Engineer: What surface does the binder cover on our target, a DUF192 domain-containing protein from Gammaproteobacteria?

Analyst: Mostly loops, rich in aromatic residues and prolines, bordered by strands and a charged stretch of helix. Every structure and every effect on binding here is computed, not measured.

Engineer: The target sequence is: MGRLGRGWLLMLALFAVTPLQAQAIQAMLGGHSFQLELVADPDSRRQGLMGRTDLAAGEGMLFDFPEGTRPVIWMRNMQISLDLLFVDENARLVQIFAKVPPCAAPPCALYQADQALRFVIEVPPGTAEKLGLEVGDRLDLADHQLSPPPPY

The starting minibinder, 66 residues long, is: QNIEVKEGDLALAKYYGEEINPSDDNIFPVRIHEDEDGLYAEIEFMVHGEKASKFDLEDFTFIEIV

Folding the sequences together gives this model.
């Protein structure tokens, strides 16, 4: 009388969890090529560039926000300075905060756009000045502005 | 009238706390959370925020629940 080890084929439905790779957008800012890491979910946007000790020339981060958002940026927990480029849904530069320093201790500045925007671009400090970026410029974001914004 | 908030609410609120805001209006969307010490606010869409960034409810005047 044998108790069968009935084949326990646990069909582990291994959904192929594709590793979440940071998406990047190849942008042109002031005629120069930038590799912008795309962050479009709440946790990635909250993290941003915290903990980074450098950011190379031609590198940056593109934050993508839900429709109608006025994001808030602060430099608490940052170790490097940044240029903050505020960009609307048409890829138009609407505000620049240049050479914003890390905030070592409260109170920290809260940087917010004067209007709803779709993107924030964070790049090395002095980038806007070096490349002659100005409010009103339309940026080349490889048409990423044509994609649907993230959900709220 | 006093606007009452509860855990999970999304509200528009004017900030009166210690942090400096270069914009003129200091109006933020805030999400209301609850822990063992009570209710607290998280400013929505804050970049470089800590996971446990907690703002005191008394630092806001609530304008509306969204």
């Amino acid at each position: 009388m044998g108790r069968l080890g009935r084949g326990w084929l646990l069909m582990l439905a291994l959904f192929a969890v594709t590793p979440l790779q940071a998406q990047a957008i190849q942008a042109m800012l002031g005629g120069h090529s930038f590799q912008l890491e795309l962050v479009a979910d709440p946790d990635s946007r909250r993290q941003g560039l915290m903990g980074r000790t450098d950011l190379a020339a031609g590198e940056g981060m593109l934050f993508d926000f839900p429709e109608g958002t006025r994001p808030v940026i602060w430099m608490r927990n940052m170790q490097i300075s940044l240029d903050l480029l505020f960009v609307d849904e048409n890829a138009r530069l609407v505000q620049i905060f240049a050479k914003v320093p890390p905030c070592a201790a409260p109170p920290c500045a809260l940087y917010q756009a004067d209007q709803a925007l779709r993107f924030v671009i964070e790049v090395p400090p002095g980038t806007a000045e070096k490349l002659g970026l100005e409010v009103g410029d339309r940026l080349d974001l490889a048409d990423h502005q044509l994609s649907p914004p993230p959900p709220y | 009238q006093n606007i009452e908030v509860k855990e999970g609410d999304l509200a528009l609120a004017k900030y009166y706390g210690e942090e400096i805001n270069p914009s003129d209006d200091n109006i933020f969307p805030v999400r209301i959370h609850e822990d063992e010490d009570g209710l607290y606010a998280e400013i929505e869409f804050m970049v470089h925020g800590e996971k446990a960034s907690k703002f005191d409810l008394e630092d806001f005047t609530f304008i509306e629940i969204v």

What happens with E18R and F45I, both in binder loops?

Analyst: The pair is predicted to destabilize the complex, and no reliable pose emerges. Binder E18 only grazes target P107, but F45 nestles among target F65, P66, T69, P71 and Y152. Isoleucine may fill that ring-lined site poorly, though the charge reversal could also contribute.

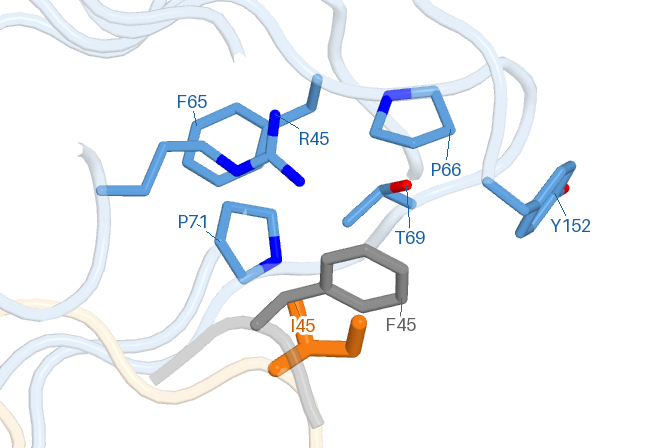
F45I near target F65, P66 and Y152, with the old side chain gray, the new one orange and target residues blue. Each close-up shows one of several predicted models, with close polar atoms joined by dashes; only those that persist from model to model count as bonds in the text.

Engineer: What about the loop mutations D25E and H48I?

Analyst: Predicted stability is about the same, but the pose changes. Binder D25's salt bridge to target R70 disappears. H48 lies against target G48, M50, W74 and M78 and hydrogen-bonds to R46, W74 and E122, whereas I48 just rests on V72. With a different pose, this says little about replacing histidine in its original site. We keep the starting design.

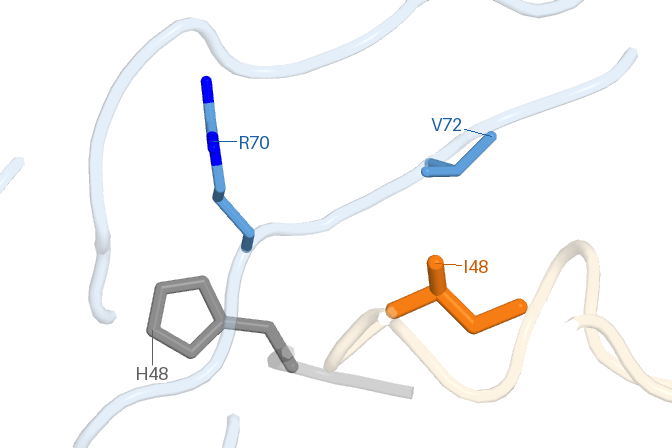
H48I with target R70 and V72, the old binder overlaid on the new pose.

Engineer: And F45V with G49K, in the same loop?

Analyst: This candidate is predicted to destabilize the complex and has no dependable pose. Valine removes the ring at binder position 45. G49 makes a backbone hydrogen bond with target R46, so lysine there could bring positive charges together. Either mutation might be responsible.

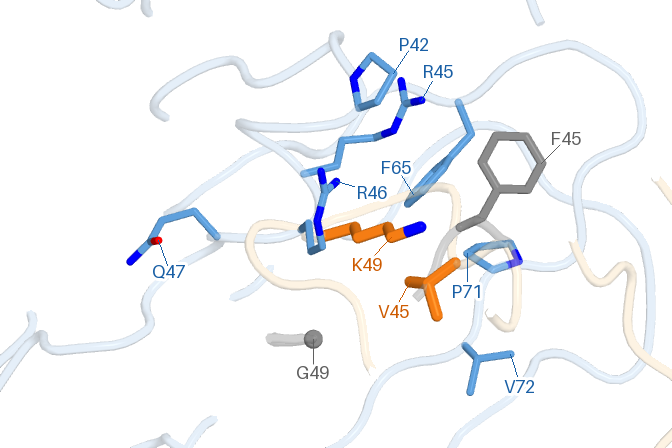
F45V and G49K overlaid on the earlier pose, near target R46, F65 and P71.

Engineer: How does F45Y do alone?

Analyst: It leaves predicted stability essentially unchanged. Tyrosine keeps the packing against target F65, P66, T69 and P71 and the backbone bond with V72, losing only Y152. That suggests the site accepts either ring. F45 stays.

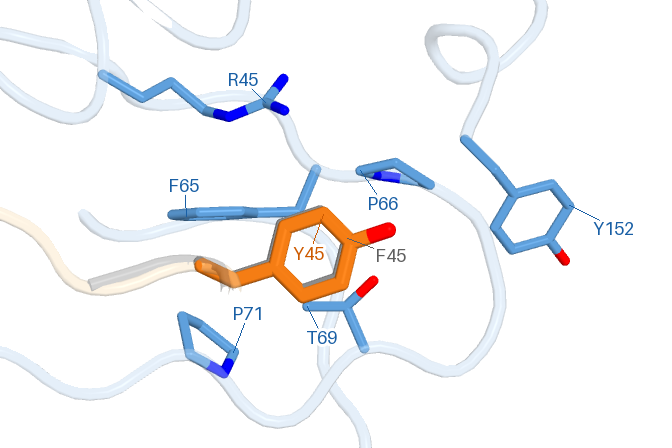
F45Y among target F65, P66, T69, P71 and Y152.

Engineer: What do I20W and V47F do?

Analyst: Together they are predicted to destabilize the complex, leaving the pose uncertain. Both enlarge binder loop residues already in contact: I20 touches target P107 and makes backbone bonds with C108 and L110, while V47 sits against F63, F65 and I73. Crowding at either site is plausible.

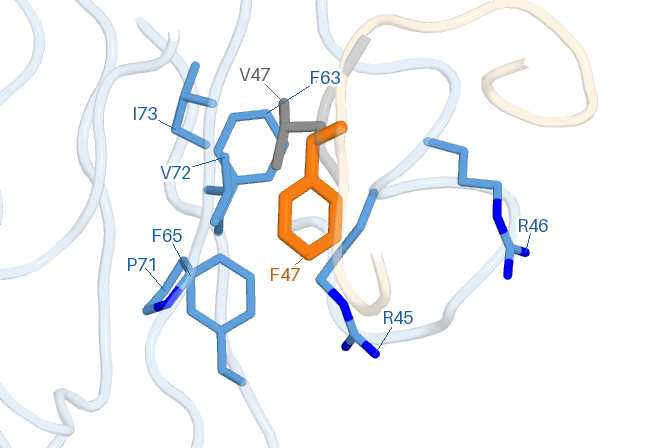
V47F beside target F63, F65 and I73.

Engineer: How about N21E and K51E, both in loops?

Analyst: These are predicted to stabilize the complex greatly. Binder N21 leans on target L110; E21 instead lies along P107, C108 and A109 and takes over I20's backbone bond with C108. Binder E19 gains its own backbone bond there and a salt bridge to target R76. E51 has no steady contact, but replacing a lysine near target R46 may ease repulsion. The credit can't be divided, and both enter the running best.

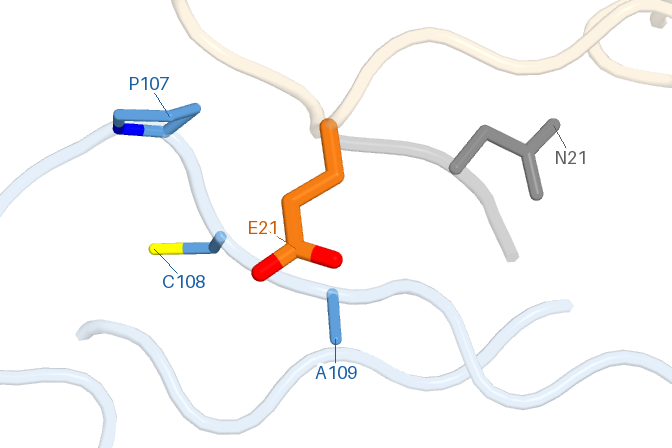
N21E with target P107, C108 and A109, the old binder overlaid on the new pose.

Engineer: What follows from E42D and I43E in the binder's third strand, plus F55Y in a loop?

Analyst: The prediction is that they strongly destabilize the complex, with no trustworthy pose. Shortening binder E42 could break its salt bridge to target R46. I43E puts a charge near hydrophobic target V72, and F55Y adds a hydroxyl to a ring resting on target W74. Any of these could matter.

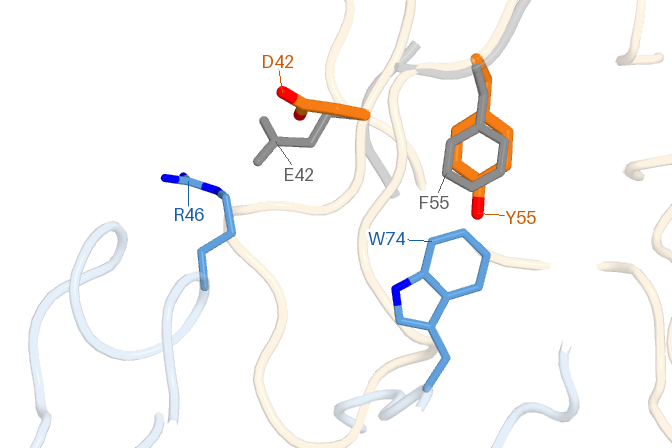
E42D and F55Y overlaid on the earlier pose, with target R46 and W74.

Engineer: And V47A by itself?

Analyst: It is predicted to destabilize the complex. Alanine still touches target F63 and keeps the backbone bond with V72, but loses F65, I73 and the backbone bond with W74. It probably underfills a hydrophobic pocket that valine fits.

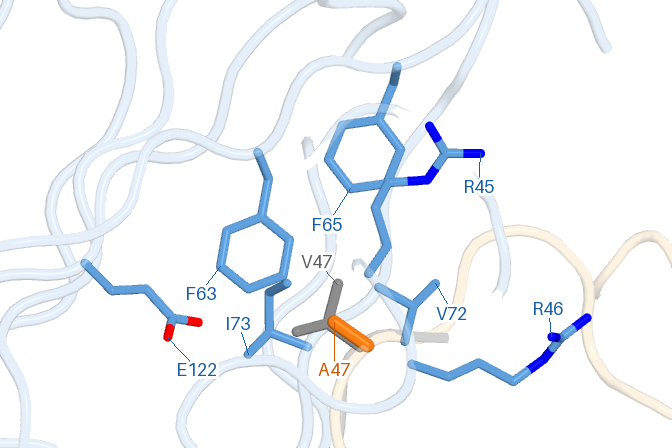
V47A near target F63, F65, V72 and I73.

Engineer: What does G49M do in that loop?

Analyst: Methionine is predicted to stabilize the complex. It retains glycine's backbone bond with target R46 and adds packing against R46 and W74, which a long, flexible, uncharged side chain suits. That apparently outweighs losing binder E42's salt bridge and the contacts of binder V47 and F55 with target W74. M49 joins the running best.

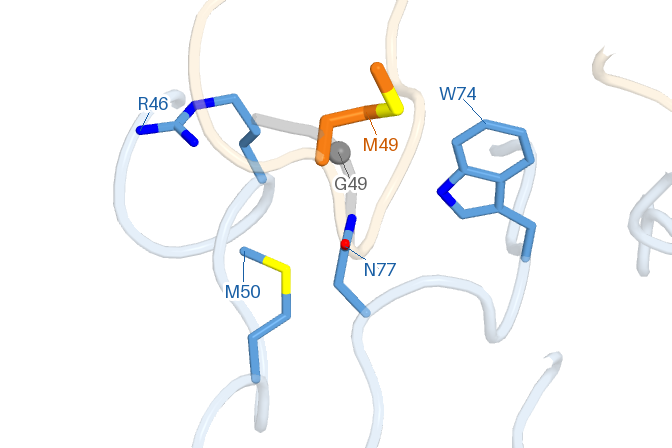
G49M near target R46, M50, W74 and N77.

Engineer: What about E21K, with F28Y in the second strand?

Analyst: The combination is predicted to destabilize the complex. Binder K21 keeps the backbone bond with target C108 and similar packing, despite the reversed charge. Y28 holds on to target L110 and Q112 but leaves V72, and binder E19 and I20 lose target W74. This candidate can't separate the two mutations.

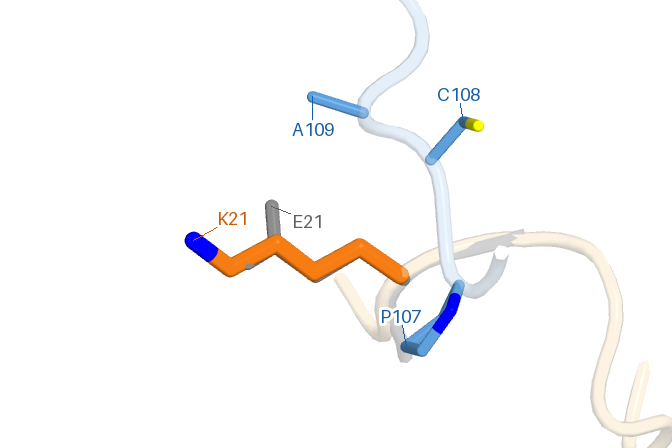
E21K alongside target P107, C108 and A109.

Engineer: And E18D?

Analyst: No appreciable change in stability is predicted. Either acid at this binder loop position only brushes target P106 and P107, so its length seems unimportant. E18 stays.

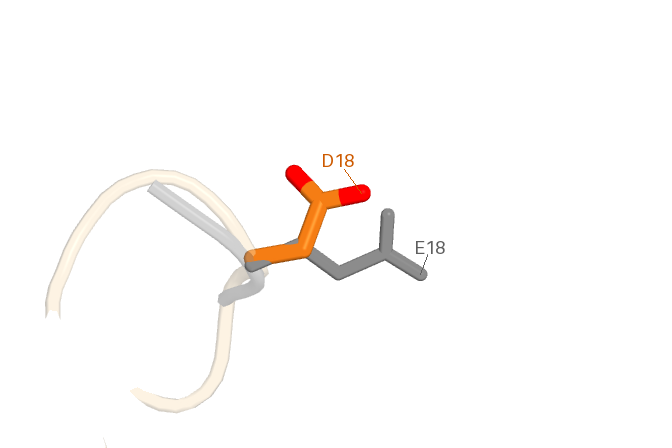
E18D, with no target residue close enough to draw.

Engineer: How do I27V and R31Q in the second strand fare with A52P in a loop?

Analyst: They are predicted to stabilize the complex. The original residues skim target Q112, Y152 and R46, respectively, and none of the replacements makes a steady contact, so direct contacts don't explain it. Elsewhere, binder E50 gains a hydrogen bond to target N77, and E51 a salt bridge to R46, though it also nears acidic D43. Proline may stiffen that loop, but no mutation is tested alone. All three enter the running best.

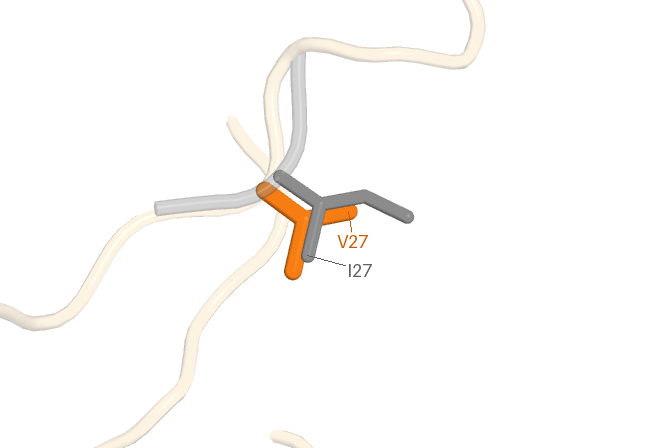
I27V, with no target residue within drawing range.

Engineer: What does F28Y do on its own?

Analyst: The added hydroxyl is predicted to destabilize the complex. Tyrosine keeps phenylalanine's contacts with target V72 and L110 and adds Q112, but binder I20 loses target W74 and E51 loses its salt bridge. A polar group may fit this hydrophobic patch awkwardly and shift the binder. It could also account for the result with E21K.

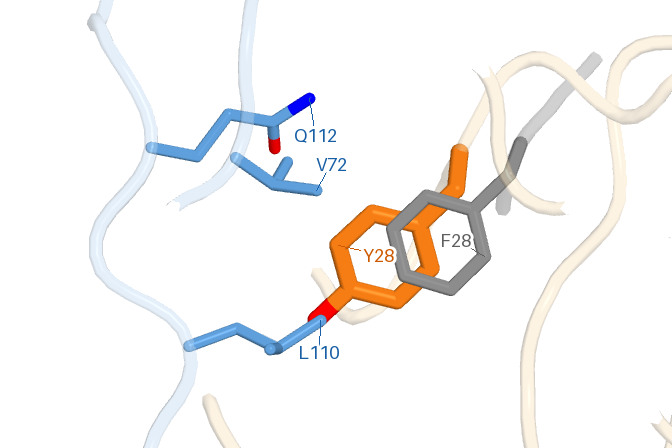
F28Y beside target V72, L110 and Q112.

Engineer: What about E18W, I20M and I43W?

Analyst: This set is predicted to destabilize the complex severely. Binder W18 settles against target P106, and M20 touches W74 and L110 as isoleucine does. W43 loses the light touch on target V72, while binder E44 and E50 lose hydrogen bonds to target Y152 and N77. The contacts don't explain so large an effect; tryptophan might disturb the binder's strand.

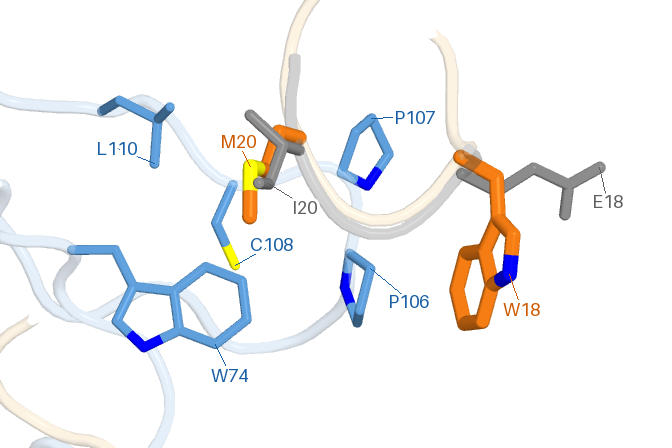
I20M and E18W near target W74, P106, P107 and L110.

Engineer: And I43K alone?

Analyst: Lysine is predicted to destabilize the complex, even though it packs against target V72 and hydrogen-bonds to the backbone of R70. Binder F28 and M46 both lose V72. I infer that isoleucine helps support its hydrophobic neighbors, which would also fit the candidates carrying glutamate or tryptophan here.

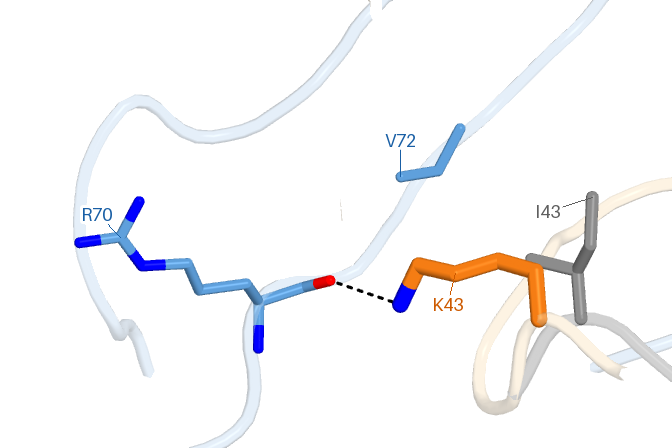
I43K with target R70 and V72.

Engineer: What happens with F45Y and E51D?

Analyst: Stability is predicted to stay about level. Binder Y45 again keeps most of phenylalanine's contacts but loses target Y152, as does binder E44. The shorter D51 touches target R46 without the salt bridge, but also escapes the like charge of D43, so those effects may cancel. Neither mutation is kept.

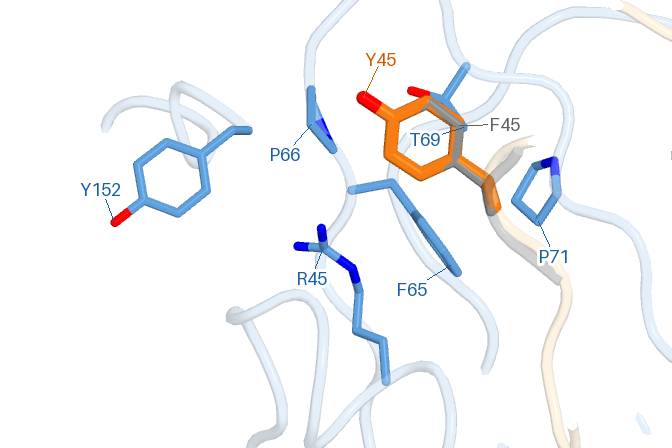
F45Y near target F65, P66, T69 and Y152.

Engineer: Which design is best overall?

Analyst: The one carrying N21E, I27V, R31Q, G49M, K51E and A52P. It is predicted to form a far more stable complex than the start, with a confidently modelled interface.

Its sequence is: QNIEVKEGDLALAKYYGEEIEPSDDNVFPVQIHEDEDGLYAEIEFMVHMEEPSKFDLEDFTFIEIV

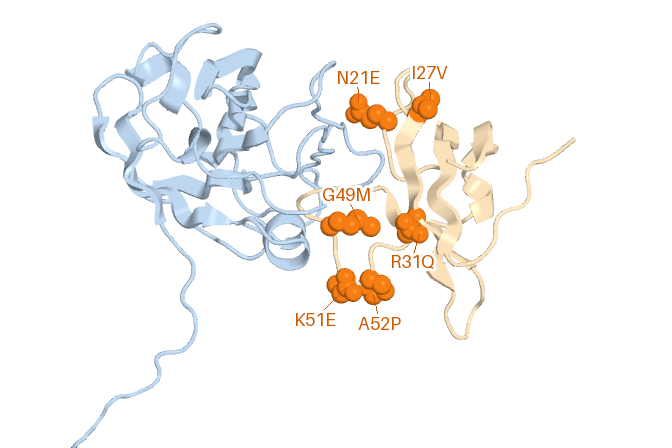
The whole final complex, with the target pale blue, the binder pale orange and side chains that differ from the start as orange spheres.

Engineer: So what does this target want from a binder?

Analyst: The predictions favor an interface centered on the binder loop from 45 to 51, with backbone bonds to target V72 and R46. They favor phenylalanine or tyrosine at 45 against target F65 and P66, valine at 47 against F63, F65 and I73, and methionine at 49 against W74. H48 makes a rich polar network, though its necessity is unproven.

A second binder loop grips target C108 through the backbones of E19 and E21, while E19 pairs with target R76 and I20 covers W74 and L110. Around target V72, the predictions favor binder F28 and I43. An acid at 51 appears to suit target R46, although its benefit, like those of E21, V27, Q31 and P52, is never isolated.

They argue against alanine at 47, tyrosine at 28 and lysine at 43. More tentatively, since these come only in combinations, they disfavor aliphatic residues at 45, lysine at 49, bulky rings at 20, 43 or 47, and an acid at 43.